# Shaping a nanobody interface for a NIPSNAP domain

An exposed β-strand poses a mixed chemical problem: its backbone offers hydrogen bonds, while its side chains may call for quite different partners. On the NIPSNAP domain-containing protein from Bacillales, the site combined strands with neighboring helices, placing acidic, basic and hydrophobic groups close together. Every structure and binding effect described here was predicted by computation rather than measured.

Target sequence: MIYRRKTYRILPEKYEEFNRFFHQYLLPNQRKHGAKLVGRWVTENRDEIVAIWEYQDMRHYEEIEEKIRRDDLHSQAQQRRQELGELVIESRQDFMTATGTYHGARRGKP

Starting nanobody sequence: AVQLQASGGGFVQPGGSLRLSCAASGFTGIINMMGWFRQAPGKEREFVSAIYLEFDSTYYADSVKGRFTISRDNSKNTVYLQMNSLRAEDTATYYCAAARQFRLGSLTRMKYWGQGTQVTVSS

This is the structural model for those sequences.
């Protein structure tokens, strides 16, 4: 298992708009193609969003990302996505591995 | 590793057009920004254009706004630079570059670089 951490720095007044786009377009496309969201959080000042996704390996991540880019949801959202990109001050992604197994953090694995 | 392969350079008359291509290969899933830079003889390398791959947001140097367009292939990690209304001052070696991070205040901070492709605008 590998974990992809996405961090966005945004203007706080744009948080609601950014979050709405995520739920309307990004999350459905990710879930449709098998991406597993571990969690997504915003800081108290609403200026930073962190999301963690889980994948089998880098190849699994790349295969999912390719399917997402080919999906009609991606195309339908193109203009809105470009506008929202202008709201992003910084974004980073990191690929990480677990430091161990931690009891009680996640349940209900299929 | 990420490898970048730029192509599409050539000779063109003033007012003409060229289209540059940059194909990324290797572990391309880690890339979040791609862009174009250029260097003329005796000058420092300068920023031309960039695209924020996650959101397809585009950015341009003032000297090329309205004449150059950066875009990408939706199905591949290939970006293009359409160069219209070319001028003699656009003559340079053009370099494709990529980064893992997007930072609005630092569009020139790239980690991966391709080999240059020559663009020559001459009568």
């Amino acid at each position: 298992m590998i974990y992809r951490r996405k961090t966005y720095r945004i203007l706080p007044e744009k948080y609601e708009e950014f979050n709405r786009f995520f739920h309307q377009y990004l999350l459905p496309n990710q879930r449709k193609h098998g991406a597993k969201l571990v969690g997504r959080w915003v800081t108290e000042n609403r200026d930073e969003i962190v999301a963690i996704w889980e994948y089998q390996d880098m190849r699994h991540y790349e295969e999912i990302e390719e399917k997402i880019r080919r999906d009609d949801l991606h195309s339908q959202a193109q203009q809105r996505r470009q506008e929202l990109g202008e709201l992003v001050i910084e974004s980073r992604q990191d690929f990480m591995t677990a430091t161990g197994t931690y009891h009680g953090a996640r349940r209900g694995k299929p | 590793a990420v490898q970048l392969q730029a192509s599409g350079g050539g000779f063109v008359q003033p007012g003409g057009s060229l289209r540059l291509s940059c194909a990324a290969s290797g572990f391309t899933g880690i890339i979040n920004m791609m862009g174009w830079f250029r260097q003329a003889p005796g000058k420092e390398r300068e920023f031309v254009s960039a695209i924020y791959l996650e959101f397809d947001s585009t950015y341009y140097a003032d000297s090329v706004k309205g004449r150059f367009t950066i875009s990408r292939d939706n199905s591949k990690n290939t970006v293009y630079l359409q160069m219209n209304s070319l001028r003699a001052e656009d003559t340079a070696t053009y370099y494709c570059a990529a980064a893992r991070q997007f930072r609005l205040g630092s569009l020139t901070r790239m980690k991966y670089w391709g080999q240059g492709t020559q663009v020559t605008v001459s009568s």

Numbering runs sequentially along each chain, without an antibody scheme. Each candidate was made from, and compared with, the current lead, initially the starting nanobody. All edits were in the binder.

## 1. I30V

I30V, in CDR1, was predicted to be neutral and was not kept. Valine rested against target F95 as isoleucine had, suggesting that the smaller branched side chain sufficed.

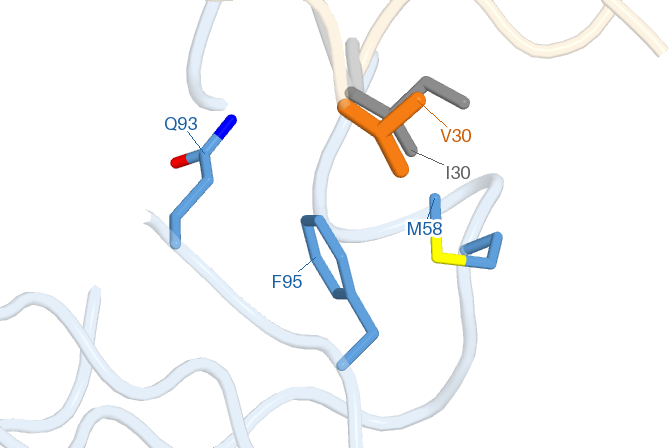
I30V near target M58, Q93 and F95, with the old side chain gray, the new one orange and target residues blue. Each close-up shows one of several predicted models, with close polar atoms joined by dashes; the discussion ignores those that don't recur across predictions.

## 2. R103T

R103T, in CDR3, left predicted affinity about the same, so the lead stood. Both residues packed against target E90. Elsewhere, binder F55 lost target L84 and binder D56 lost its salt bridge to target R81, apparently at little cost.

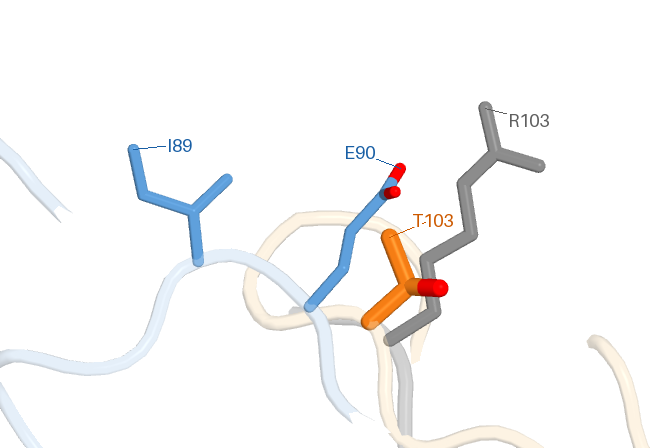
R103T beside target I89 and E90.

## 3. F55K

With F55K in CDR2, predicted affinity was far lower, and the edit was dropped. Phenylalanine had nestled among target Y8, F18, R81, L84 and G85. The lysine variant could not be placed reliably; a charge was probably a poor substitute for a ring in these largely nonpolar surroundings.

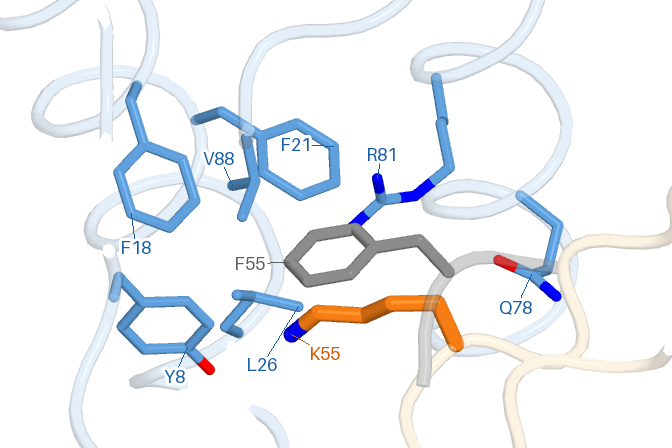
F55K among target Y8, F18, F21, L26 and R81.

## 4. N32K and S57A

Together, N32K in CDR1 and S57A in CDR2 were predicted to be deleterious and were discarded. Binder N32 had hydrogen-bonded to target S91, while binder S57 had bonded to the backbone of target Q82 and touched target G85. No trustworthy binding geometry emerged. Lost hydrogen bonds might explain the result, but neither edit could be blamed individually.

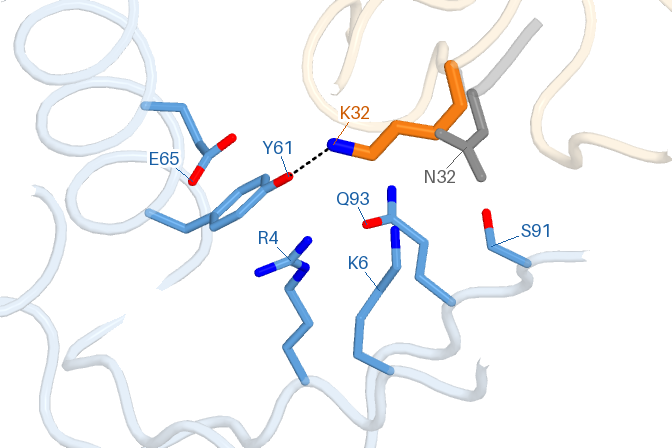
N32K near target R4, K6, S91 and Q93.

## 5. R103H

The CDR3 edit R103H made no appreciable difference to predicted affinity and was set aside. Histidine, like arginine and threonine, lay against target E90, so this contact seemed not to require a positive charge.

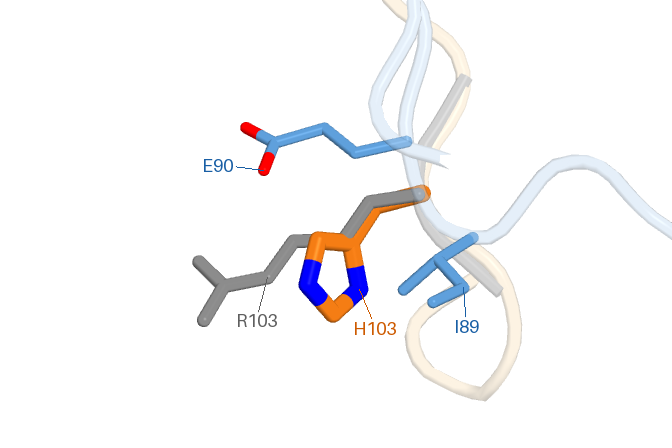
R103H alongside target I89 and E90.

## 6. G29I

G29I, in CDR1, was predicted to be neutral, leaving the lead unchanged. Glycine had made backbone hydrogen bonds to target Y61 and Q93. Isoleucine kept only the latter but reached target M58 and F95, while binder F102 gained target I89. These changes may have offset one another.

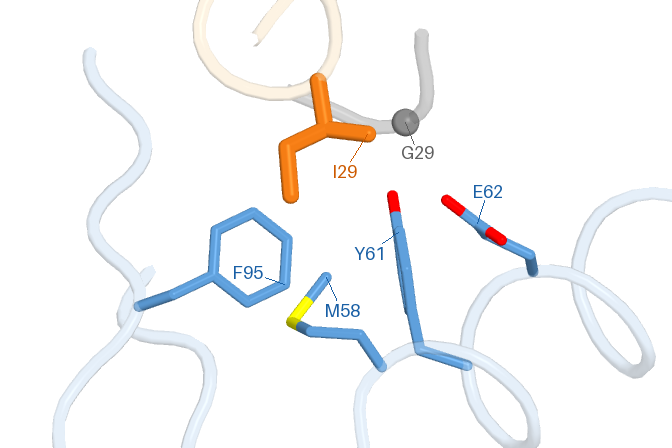
G29I near target M58, Y61, E62 and F95.

## 7. Q101I

Predicted affinity was higher with Q101I in CDR3, and this candidate became the current lead. Packing shifted from target R92 to target E90. Isoleucine favors extended backbones and may have steadied the loop along the target strand.

CDR2 also rearranged. Binder F55 exchanged target Y8, L84 and G85 for target F21, and binder D56 and Y59 gained hydrogen bonds to target H74 and E86, respectively. The benefit therefore need not have been local.

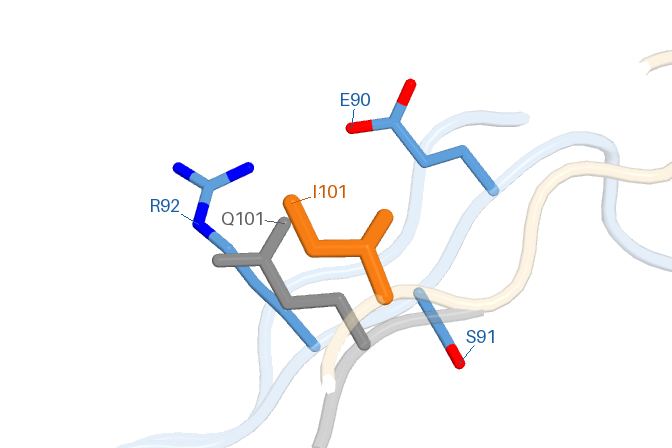
Q101I beside target E90, S91 and R92.

## 8. G29P

G29P, in CDR1, had a neutral predicted effect and was not retained. Proline preserved the backbone hydrogen bond to target Q93 and added packing against target M58, Y61 and F95, while framework R72 stopped packing against target R69. Covering more of this patch brought no evident advantage.

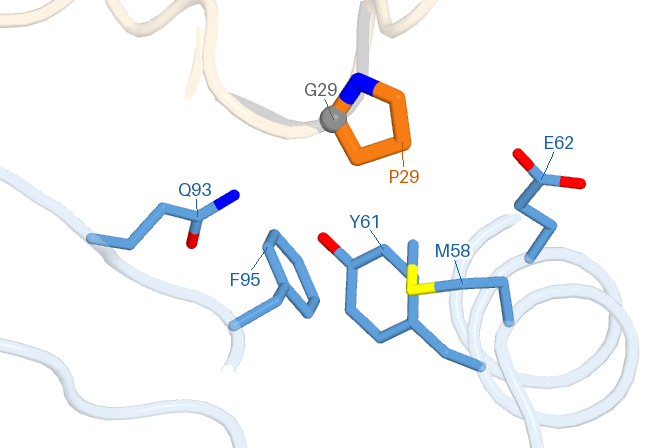
G29P near target M58, Y61, Q93 and F95.

## 9. F102I

F102I, in CDR3, was predicted to be strongly deleterious and was rejected. The main-chain hydrogen bond with target S91 survived, but packing against target V88 and E90 disappeared, as did the bond from binder N32 to target S91. Hydrophobicity alone apparently could not replace the ring's reach and flat shape.

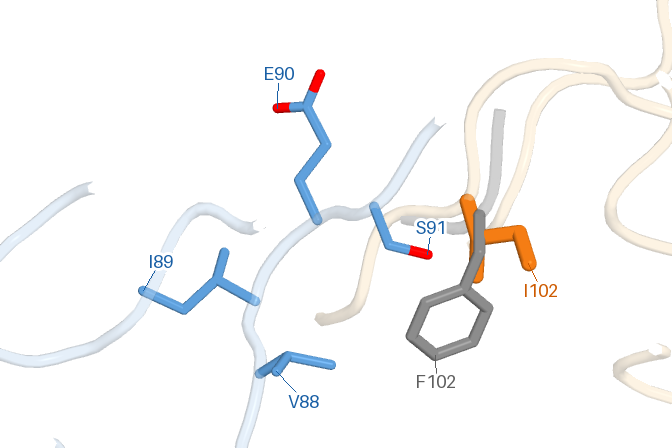
F102I beside target V88, I89, E90 and S91.

## 10. G29N

Predicted affinity hardly moved with G29N in CDR1, and glycine stayed. Asparagine kept the backbone bond to target Q93, hydrogen-bonded to target E62 and contacted target M58, Y61 and F95. Meanwhile, CDR2 drifted toward its starting contacts and lost its bonds to target H74 and E86, possibly canceling any gain.

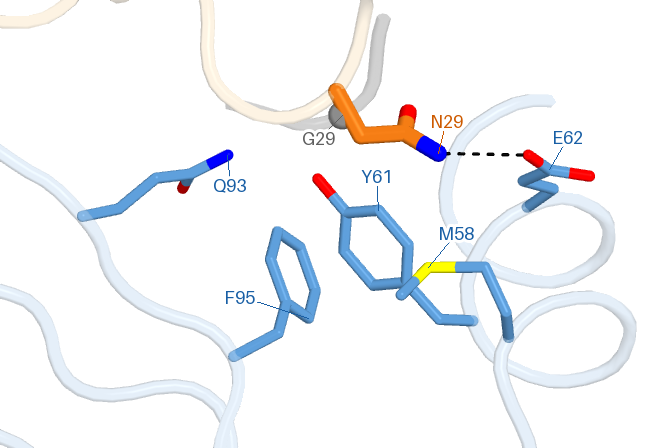
G29N among target M58, Y61, E62, Q93 and F95.

## 11. D56P

D56P, in CDR2, lowered predicted affinity and was not adopted. Aspartate had hydrogen-bonded to target H74 and Q78, whereas proline retained only the packing against the latter. Losing polar bonds, or constraining the loop, probably outweighed new packing between binder Y52 and target S91.

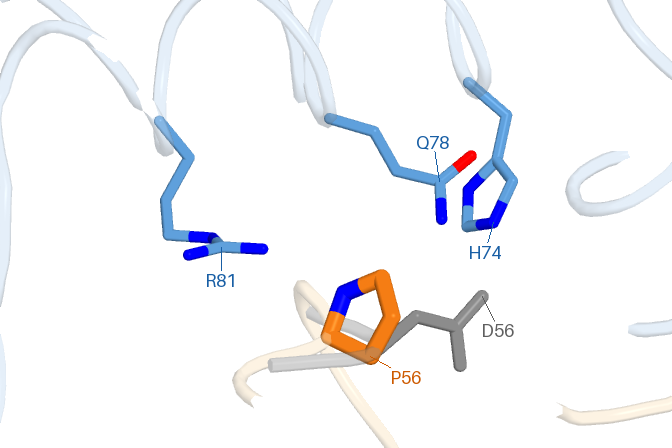
D56P near target H74, Q78 and R81.

## 12. N32E

The CDR1 edit N32E was predicted to be beneficial and was carried forward. Asparagine had hydrogen-bonded to both the backbone and side chain of target S91. Glutamate kept the side-chain bond, packed against target S91 and R92, and formed a salt bridge with target K6. Its length and negative charge plausibly suited this basic neighborhood.

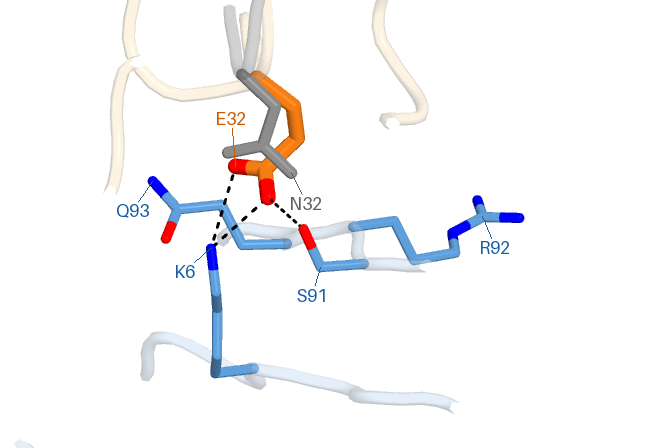
N32E with target K6, S91, R92 and Q93.

## 13. F27Q

F27Q, in CDR1, left predicted affinity essentially unchanged, and the lead held. Glutamine made no lasting contact where phenylalanine had touched target F95, and binder D56 lost its bond to target Q78. This ring seemed dispensable.

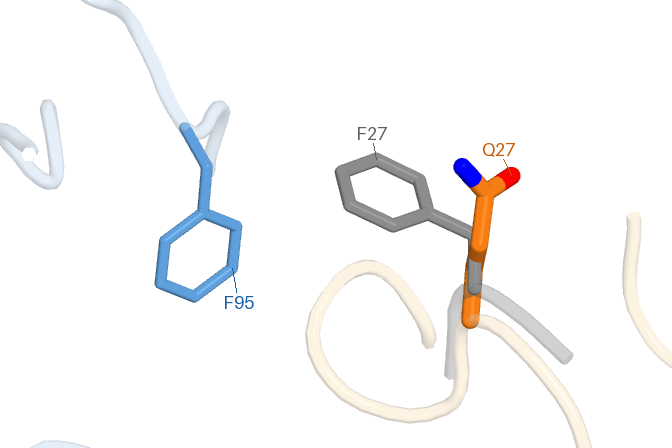
F27Q near target F95.

## 14. Y52W and S57T

The paired CDR2 edits Y52W and S57T were predicted to be neutral and were not kept. Tryptophan traded tyrosine's hydrogen bond to target S91 for packing against target R81, V88 and S91. Threonine, which retains a hydroxyl, preserved serine's bond to target R81. Target Q78 switched partners from binder D56 to the backbone of binder F55. Packing may have compensated for tyrosine's lost bond, though neither edit was tested alone.

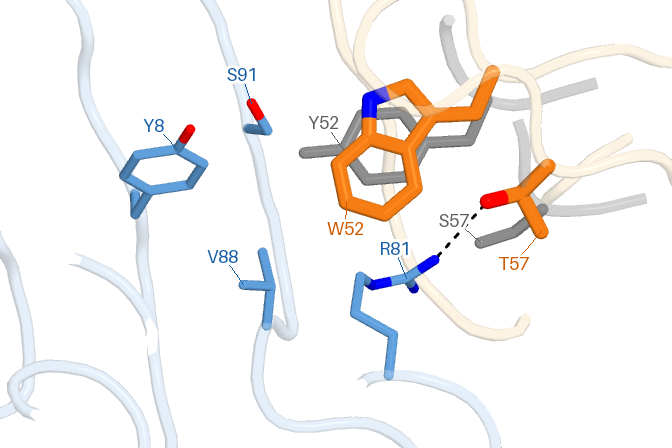
Y52W and S57T near target Y8, R81, V88 and S91.

## 15. K111D

K111D, in CDR3, raised predicted affinity and joined the lead. Neither residue touched the target consistently. Binder Y52 gained packing against target S91 and binder I101 lost it against target E90, which did not explain the result. An effect on overall charge or loop conformation was possible.

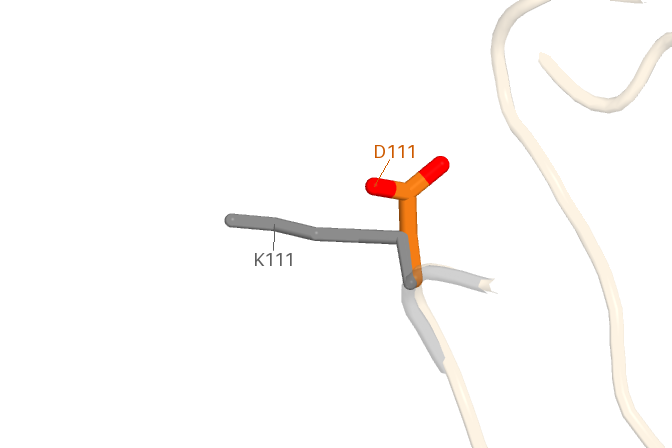
K111D, with no target residue close enough to be drawn.

## 16. G29A and S106N

Combining G29A in CDR1 with S106N in CDR3 was predicted to be beneficial, and both were kept. Alanine maintained the backbone bond to target Q93 and added contact with target F95; binder position 106 had no stable target partner before or after. Binder S57 gained a hydrogen bond to target E86 and binder F102 packed against target S91, while binder D56 and N74 lost polar links to target R69. Alanine's methyl group may have helped, but the edits' contributions could not be separated.

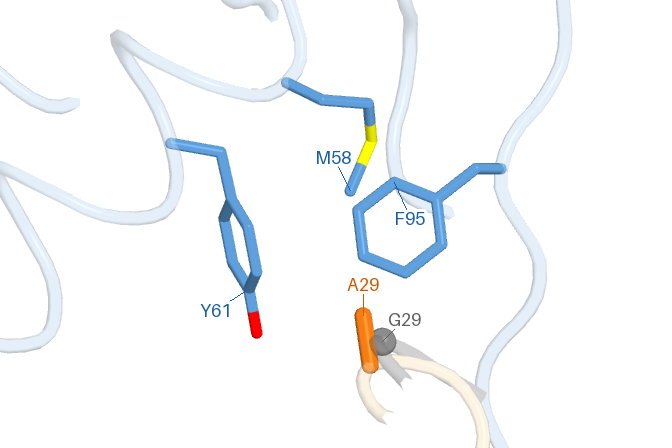
G29A beside target M58, Y61 and F95.

## 17. S57Q and R100D

Predicted affinity fell with S57Q in CDR2 plus R100D in CDR3, so the lead remained. Serine's hydrogen bonds to target R81 and E86 dwindled to glancing contacts. Arginine's salt bridge to target D94 vanished, with aspartate only brushing target R92. Either loss could have contributed.

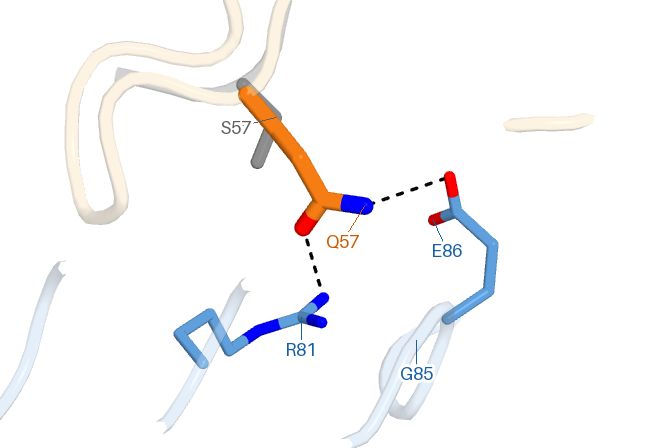
S57Q near target R81, G85 and E86.

## 18. R100K

R100K, in CDR3, was predicted to be neutral and was passed over. Despite retaining the charge, lysine lost the salt bridge to target D94 and merely grazed target S91 and R92. Binder S57 also lost its bond to target E86. Neither interaction appeared essential.

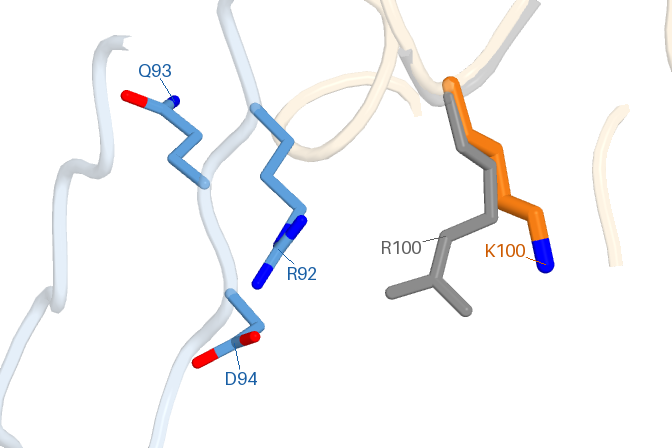
R100K beside target R92, Q93 and D94.

## 19. R100E

Reversing that CDR3 charge with R100E left predicted affinity about level, and arginine stayed. The contacts changed just as they had with lysine. Tolerance of an acid here cast suspicion on S57Q in candidate 17, although aspartate itself was never tested alone.

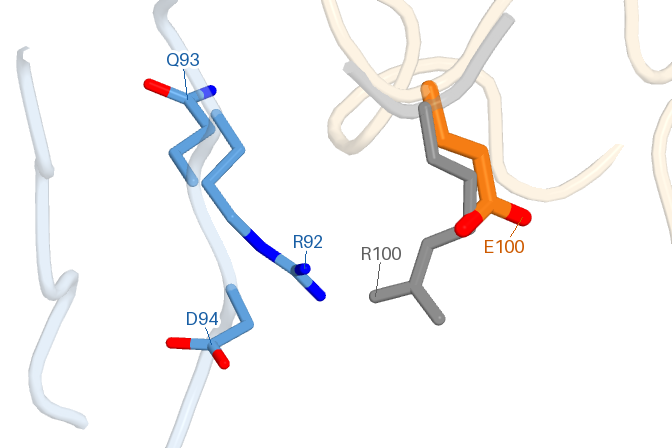
R100E beside target R92, Q93 and D94.

## The overall best design

Candidate 16 ranked best, with far higher predicted affinity than the start and a confidently modelled interface. It carried G29A, N32E, Q101I, S106N and K111D.

Final sequence: AVQLQASGGGFVQPGGSLRLSCAASGFTAIIEMMGWFRQAPGKEREFVSAIYLEFDSTYYADSVKGRFTISRDNSKNTVYLQMNSLRAEDTATYYCAAARIFRLGNLTRMDYWGQGTQVTVSS

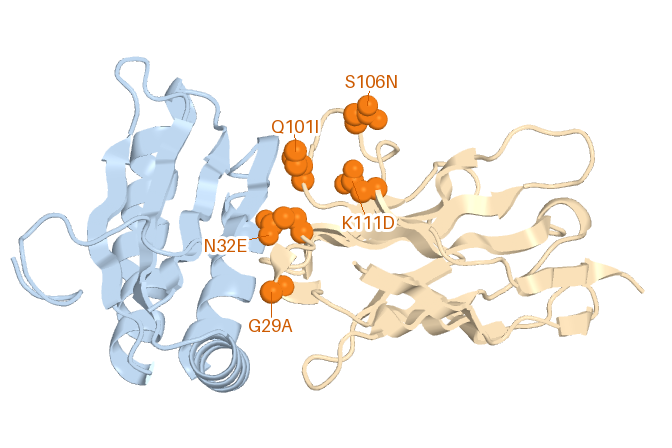
The final complex, with the target pale blue, the binder pale orange and side chains differing from the start as orange spheres.

## What this target wants from a binder

The predictions favored a CDR3 paired with the target strand, the backbones of binder F102 and L104 bonding to target S91 and I89. Aromatic rings at binder positions 102 and 55 appeared to anchor the interface, the former against target V88, E90 and S91, the latter among target F21, L26 and R81.

They also favored binder glutamate at 32, joining binder E54 at target K6, along with isoleucine at 101 and small hydrogen-bonding side chains at 56 and probably 57. Aspartate at 111 helped for unclear reasons, while alanine at 29 and asparagine at 106 were supported only as a pair.

Binder positions 27, 30, 100 and 103 tolerated the single edits tried, and larger residues at 29 added contacts without predicted benefit. The changes to avoid, by these predictions, were lysine at 55, isoleucine at 102, proline at 56, and the pairs N32K with S57A and S57Q with R100D.